# Side-chain edits in a minibinder for a stramenopile subunit H protein

The target is an ATPase V1 complex subunit H C-terminal domain-containing protein from Stramenopiles, and the sequence shown may be one domain of it. The binding site spans helices and nearby loops, mixing nonpolar, polar and charged side chains.

Target sequence: MTRWEVYKNEVESGHLQWGSTHTEAFFKENARMIEGSDGDFHLLKVLIALLSNHDEEVAAVACYDIGEFVRHYPNGRAIAKRLGAKDVVMPLIEHENVELQRHALQCVSKIMVNNWEYVK

Starting minibinder, 78 residues: MSRRERERIRRLRKEFLRLHKEVLFAGDMPEMLRALERARAFLRRHPKLAEIFKAFFAVLVREVRDANEDYLARKARQ

Here is the predicted structure of the unmutated complex.
């Protein structure tokens, strides 16, 4: 299987673990694939749903992946916001689990700081 | 770590999160840069917190720098 196929299968299974597909290098190469053949961003929707997973590691990996998608996909910030990512991640920045909190903070910064719609 | 020390660290974390929100919700780039400097100054005053948030703050600085470069490029085109 390709690295992309490994990633896709992992996300669809919902059992995210830290590994070589959850890295800046992976998303720099593969962020465009998250668009999907139908252009519906199915995997991004799955990642956003996983932010509410009871397993804090799964939620933390989802935060990381959404943040990296936003950084490497053209207009990724607007797409992630439209699909509700900002509203789901924002409460996580106060989470008691430090690992999840840290990744939520990074994710929110990637979604909101470099936002052309607020630049005057 | 004592109960009092844990409570102090918890309060300092809340204050840092408030400063982070000031960066996120800044109304323009100059305001965002000023908010970032307030957050940086806060971490300098609290070295234990700075270690906890070291990786996060590096990400925040990178995002603000990239936003400022985009802002300046847009202004140059006007």

All structures and outcomes here are computed, so experiments might show different effects on binding. Each design is made from and compared with the current lead, initially the starting minibinder. Edits always refer to binder residues.

## 1. F25L

In binder helix 1, F25 rests against target M112. What does leucine do here?

Prediction: The design is predicted to bind much more weakly. L25 keeps no stable target contact, probably because it lacks the ring's reach and broad face. F25 stays.

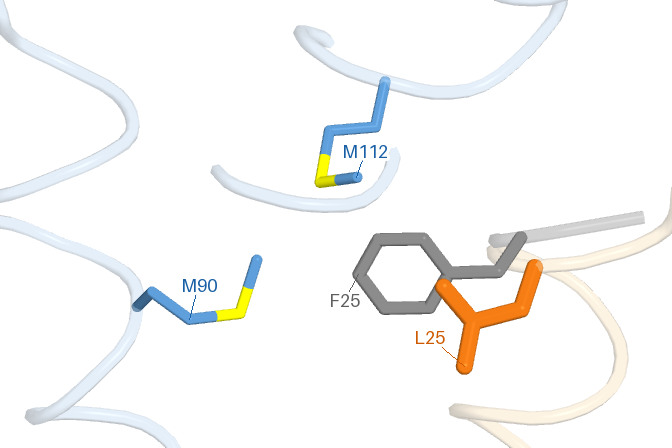
F25L beside target M90 and M112, with the old side chain gray, the new one orange and target residues blue. Throughout, dashed lines are the polar contacts of just the one model drawn; the text counts only contacts that most of the models share.

## 2. V59A

V59, in binder helix 3, lies against target Q106 and K110. How does alanine compare?

Prediction: V59A is predicted to be strongly deleterious and is dropped. The binder cannot be placed reliably, so its new contacts are unknown. Valine's branches may fill space that alanine leaves empty.

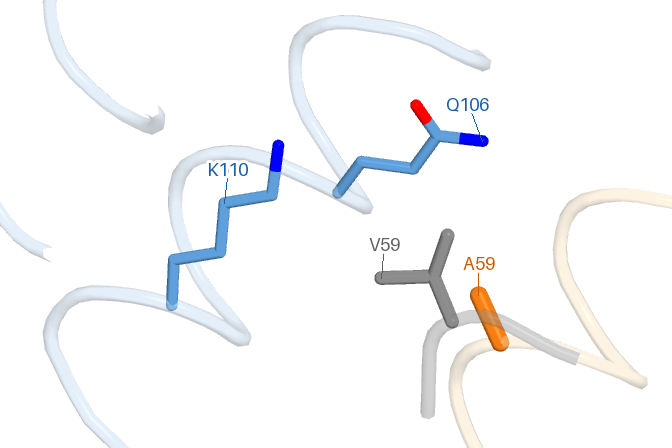
V59A with target Q106 and K110.

## 3. D66E

D66, in binder helix 3, forms a salt bridge with target R71. What happens with the longer glutamate?

Prediction: D66E is predicted to improve binding, and this design becomes the current lead. E66 pairs with the same arginine, and its extra methylene may let the charges meet with less strain.

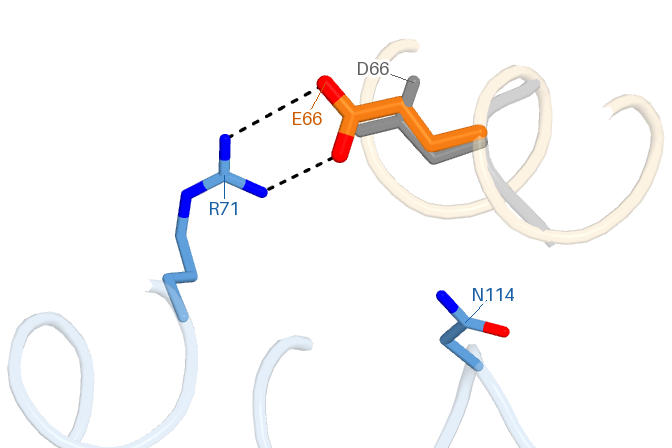
D66E with target R71 and N114.

## 4. L24Q

L24, in binder helix 1, nestles against target V108 and M112. How does glutamine fare?

Prediction: The edit is predicted to be very harmful, so L24 stays. No dependable bound arrangement emerges. Burying a polar amide against these nonpolar side chains would probably be costly.

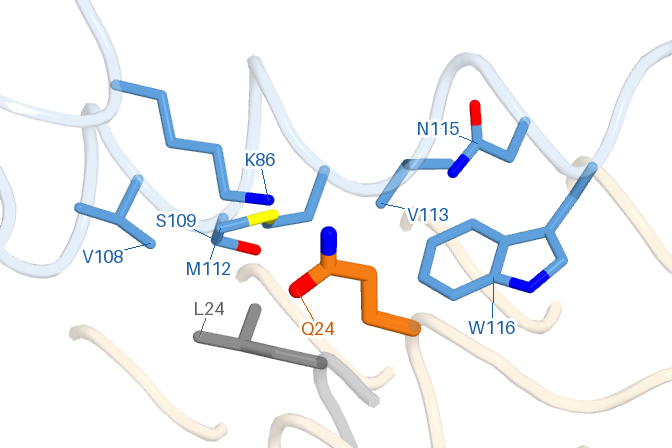
L24Q amid target residues including V108, S109, M112 and V113.

## 5. D28S and D70A

D28, in a binder loop, grazes target Y118, while D70 in helix 3 brushes target N114. What follows from replacing both acids?

Prediction: The design is predicted to bind more tightly, and both edits enter the current lead. S28 lightly touches target W116, and A70 target E117. Binder F53 gains contact with target Q101 and R102, and binder V59 with target K110. Shedding negative charge near E117 may help, but neither edit can be credited alone.

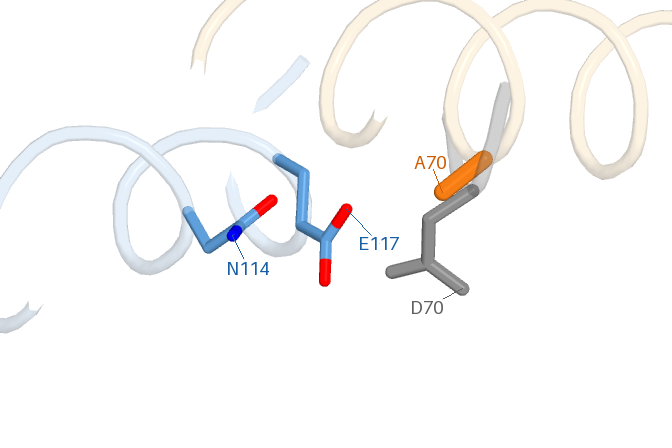
D70A with target N114 and E117.

## 6. F56L and V64Y

In binder helix 3, F56 leans on target L105 and Q106, and V64 just reaches target V113. What do leucine and tyrosine do together?

Prediction: The pair is predicted to impair binding severely and is set aside. L56 keeps the ring's partners and adds target R102, while Y64 has no lasting contact. Binder F53 loses target Q101, and binder A67 trades target N114 for W116. The bulky tyrosine may fit poorly, though the effects cannot be separated.

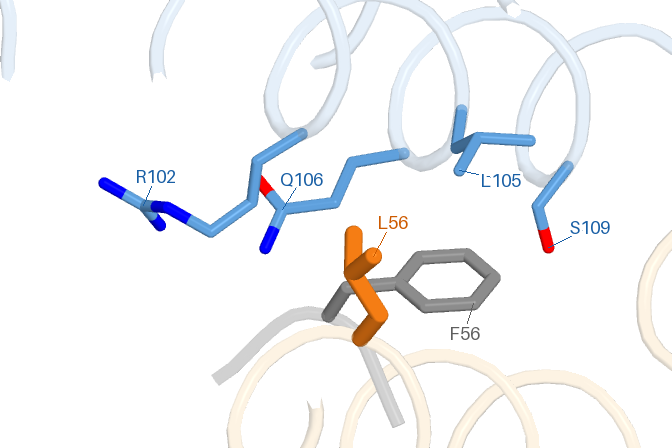
F56L with target R102, L105, Q106 and S109.

## 7. K21V and M32Y

K21, in binder helix 1, makes a salt bridge with target E94, and M32 in helix 2 touches target V113 and W116. How do valine and tyrosine compare?

Prediction: This design is predicted to bind far more weakly and is not kept. V21 has no stable partner, and Y32 retains only W116. The salt bridge from binder E63 to target R77 also disappears. Lost charge pairing is a plausible cause, with each edit's share unknown.

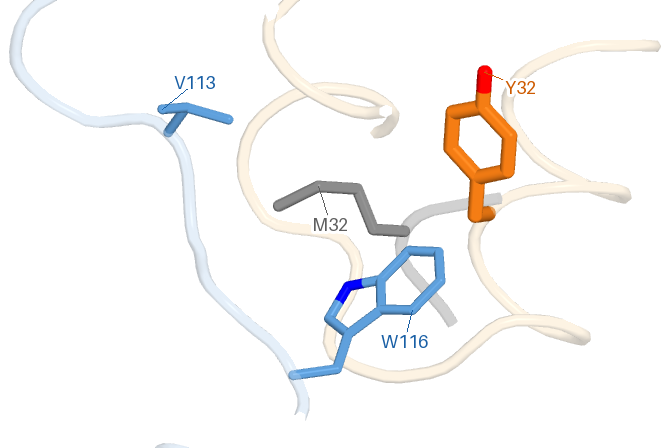
M32Y with target V113 and W116.

## 8. L60S and R74K

In binder helix 3, L60 skims target S109 and V113, and R74 skims target E117. What is the effect of serine and lysine?

Prediction: Together they are predicted to be highly deleterious, leaving the current lead unchanged. The modelled complex is too uncertain to assign contacts. Serine may remove nonpolar support, but the shorter lysine could also contribute.

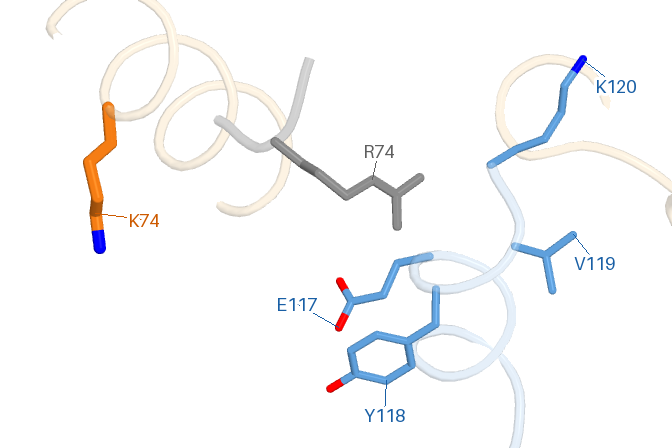
R74K, overlaid on the earlier design's pose, with target E117, Y118, V119 and K120.

## 9. F53M

F53, in binder helix 3, sits against target Q101, R102 and L105. What does a flexible methionine change?

Prediction: F53M is predicted to impair binding, so F53 remains. M53 makes only glancing contact with L105, suggesting that the flat ring covers this patch better than a slender chain.

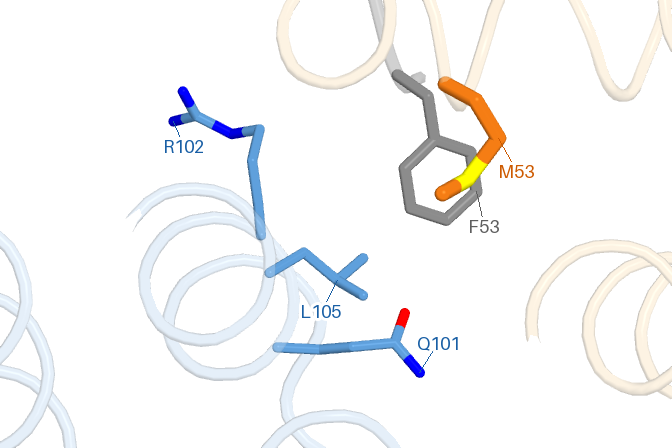
F53M with target Q101, R102 and L105.

## 10. R62Q

R62, in binder helix 3, forms a salt bridge with target E24, while lying against target R71 and near target K110, both positive like itself. How does uncharged glutamine fare?

Prediction: The edit is predicted to be very harmful and is dropped. Q62 only brushes R71, and binder F53 loses target Q101 and R102. In this lead, the lost salt bridge and packing may outweigh any relief from repulsion.

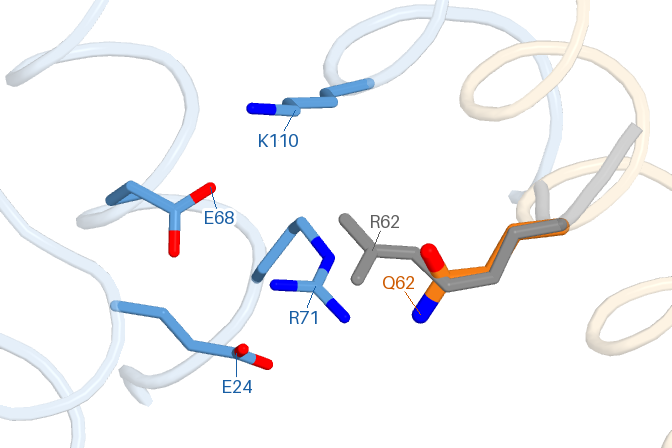
R62Q with target E24, E68, R71 and K110.

## 11. F56W

Binder F56 contacts target L105 and Q106. What happens with a larger ring system?

Prediction: The design is predicted to bind more weakly, and the current lead stands. W56 meets target Q101, R102 and L105, while binder F53 loses Q101 and L105. Tryptophan appears to compete with its neighbour for the same surface.

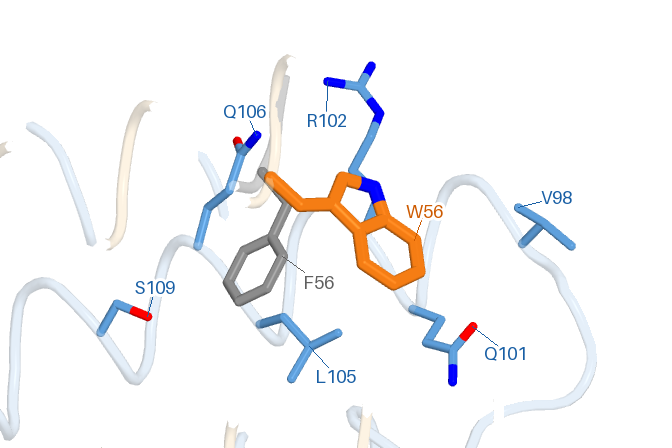
F56W among target residues including Q101, R102, L105 and Q106.

## 12. R62Y and R74W

Binder R62 pairs with target E24 and touches target R71, while binder R74 grazes target E117. What if both become aromatic?

Prediction: The pair is predicted to impair binding greatly, and neither edit is kept. No trustworthy placement is found, so contacts cannot explain the result. Rigid rings may suit these charged surroundings less well than flexible arginines.

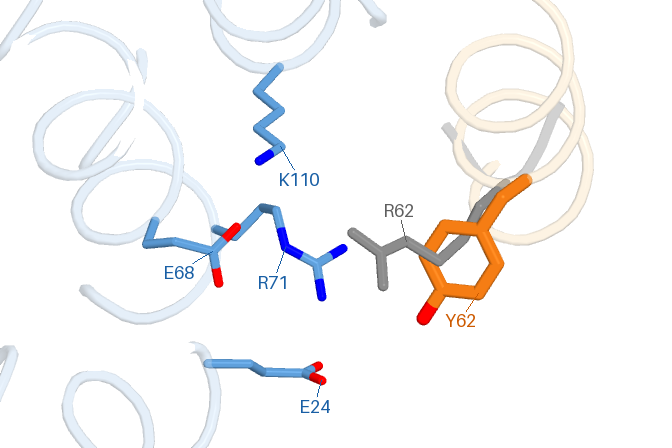
R62Y with target E24, E68, R71 and K110.

## 13. R74I

Binder R74, near the end of helix 3, only just meets target E117. How does isoleucine compare?

Prediction: R74I is predicted to be strongly deleterious, so arginine stays. I74 settles against target E117 and V119, but binder F53 loses target Q101 and R102, and binder A67 loses target N114. The branched side chain may gain local contact at the expense of the wider fit.

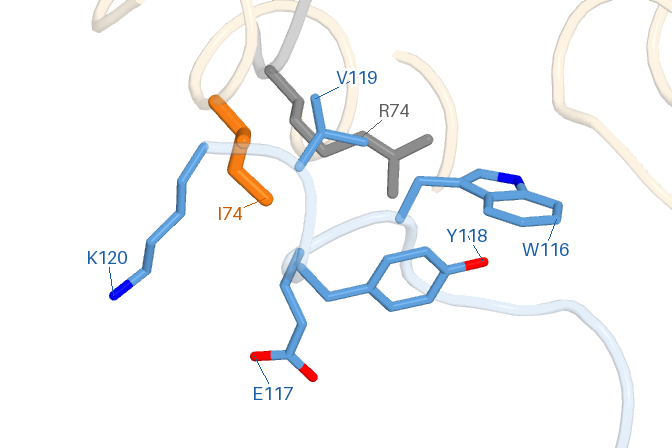
R74I beside target residues W116 through K120.

## 14. F56A

Binder F56 still lies against target L105 and Q106. What follows from cutting it back to alanine?

Prediction: F56A is predicted to be beneficial and joins the current lead. A56 only grazes target R102, L105 and Q106. In binder helix 1, R13, K21 and F25 gain contact with target V98, I93 and M90, respectively, although binder L17 loses target L105, and binder M29 and M32 lose target W116.

Less bulk may let the binder seat better. That fits the poorer prediction for tryptophan, while leucine was tried only alongside another edit.

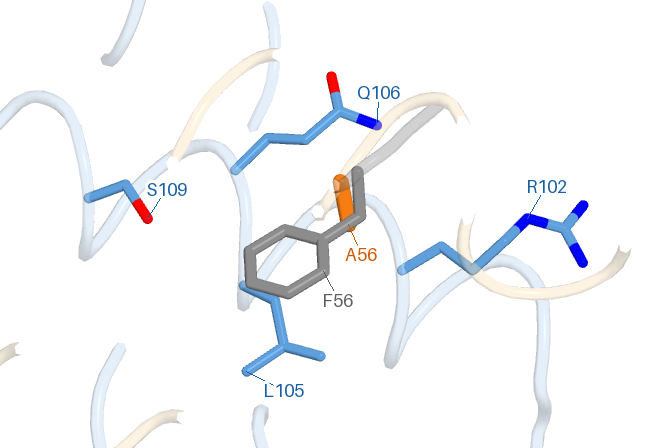
F56A with target R102, L105, Q106 and S109.

## 15. L60F

Binder L60 lightly touches target S109 and V113. What does phenylalanine do here?

Prediction: The edit is predicted to be harmful, and L60 stays. F60 presses more fully on both residues, but binder L24 loses target M112. The ring may prop apart the neighbouring nonpolar surfaces.

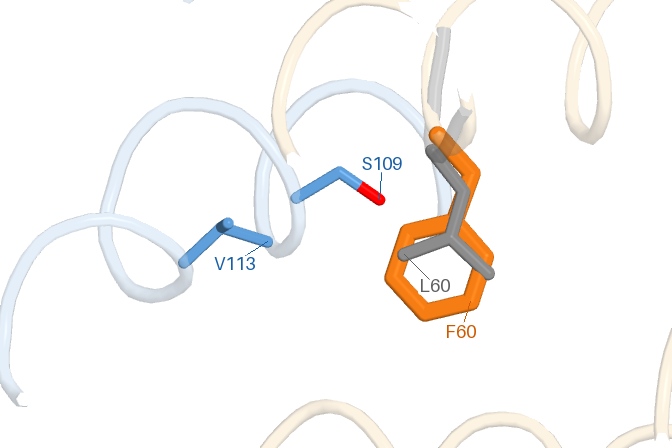
L60F with target S109 and V113.

## 16. M32F and L60N

Binder M32 rests on target V113, and binder L60 skims target S109 and V113. How do phenylalanine and asparagine fare together?

Prediction: The design is predicted to bind much more weakly and is set aside. F32 contacts target W116. N60 touches target Q106 and S109, and hydrogen-bonds to S109 and the backbone of target L105. However, the binder shifts: its H20 loses a hydrogen bond to S109, and its L24 leaves target V108 and M112. The new bonds probably cannot repay those losses, whichever edit drives the shift.

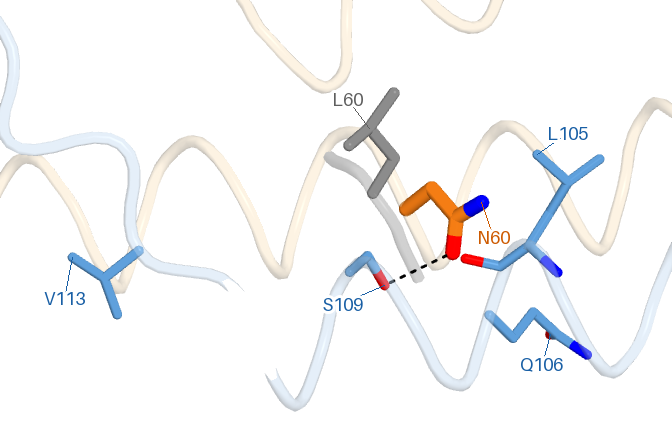
L60N with target L105, Q106, S109 and V113.

## 17. R74H

In the current lead, binder R74 lies along target E117 and forms a salt bridge with it. What does histidine change?

Prediction: R74H is predicted to be roughly neutral and is not carried forward. H74 touches target V119 instead, while binder V64 and A67 gain contact with target V113. These gains may offset the lost bridge, whereas isoleucine came with losses elsewhere.

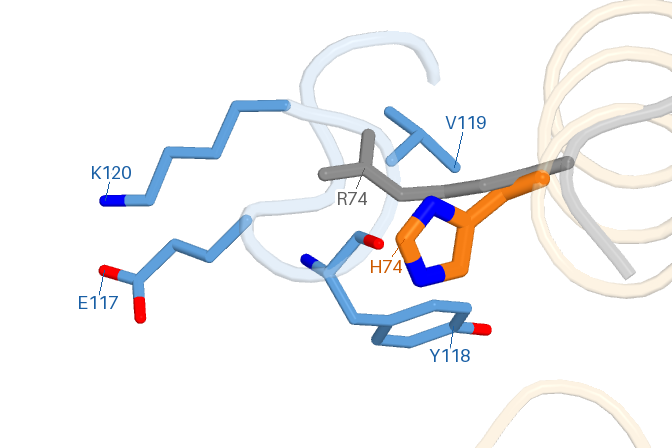
R74H with target E117, Y118, V119 and K120.

## 18. R62G

Binder R62 now touches target R71 and sits near target K110, with no bridge to target E24. What happens without its side chain?

Prediction: R62G is predicted to be harmless, with no clear gain, so the current lead stands. G62 has no persistent target contact. Lost packing and reduced repulsion may balance here, whereas R62Q removed a salt bridge from an earlier lead.

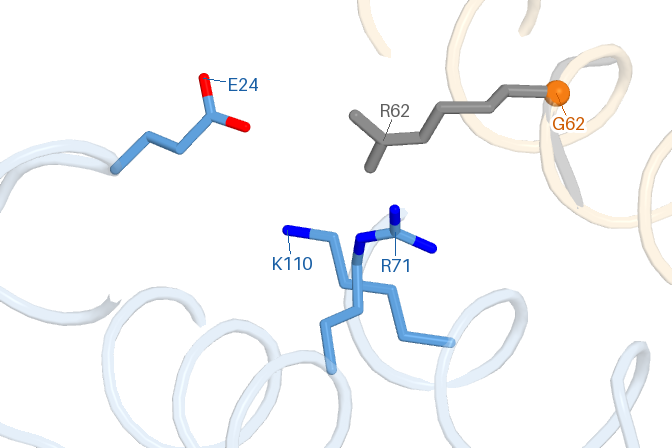
R62G with target E24, R71 and K110.

## 19. K75E

K75, in binder helix 3, has no regular partner on the target. What does reversing its charge do?

Prediction: The design is predicted to bind about as tightly as before, and K75 stays. E75 likewise finds no stable partner, which probably explains why its charge matters little.

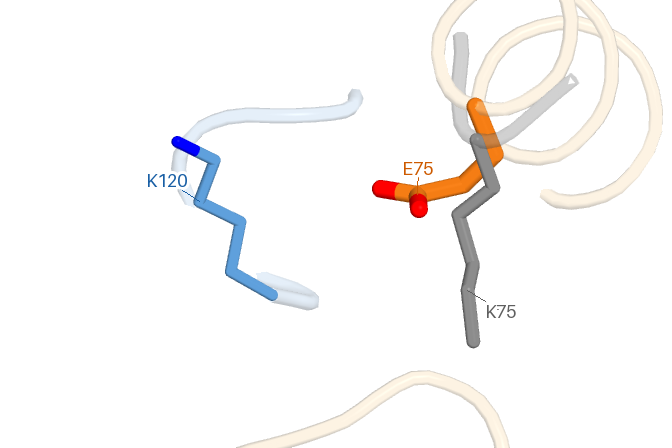
K75E with target K120.

## What the predictions favor

Design 14 ranks best overall. It carries D28S, F56A, D66E and D70A, has a confidently modelled interface, and is predicted to bind much more tightly than the starting minibinder.

Its sequence: MSRRERERIRRLRKEFLRLHKEVLFAGSMPEMLRALERARAFLRRHPKLAEIFKAAFAVLVREVREANEAYLARKARQ

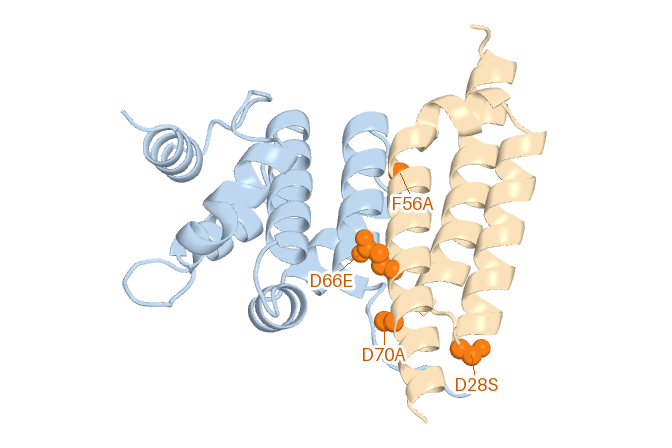
The whole final complex, with the target pale blue, the binder pale orange and side chains that differ from the start as orange spheres.

The predictions favor well-fitted nonpolar side chains on the binder: leucine at 24 against target V108 and M112, phenylalanine at 25 against target M90 and M112, phenylalanine at 53 across target Q101, R102 and L105, and valine at 59 against target Q106 and K110. Nearby they favor less bulk, with alanine at 56 and leucine over phenylalanine at 60.

Around this core, they favor complementary charges, including glutamate over aspartate at 66 for target R71. The model also pairs binder E63 with target R71 and R77, and binder R10, K21 and R74 with target E96, E94 and E117, respectively. Binder R13 and H20 hydrogen-bond to target Q101 and S109, and binder M32 covers target V113, though no edit isolates these last roles. Uncharged residues at 28 and 70 are favored as a pair.

The predictions disfavor shrinking 25, 53 or 59, making 24 polar, crowding 56 or 60, and placing isoleucine at 74. Position 62 appears to tolerate change when it has no salt bridge to lose. Overall, they favor side chains that preserve the fit of the whole interface over those that merely add local contact.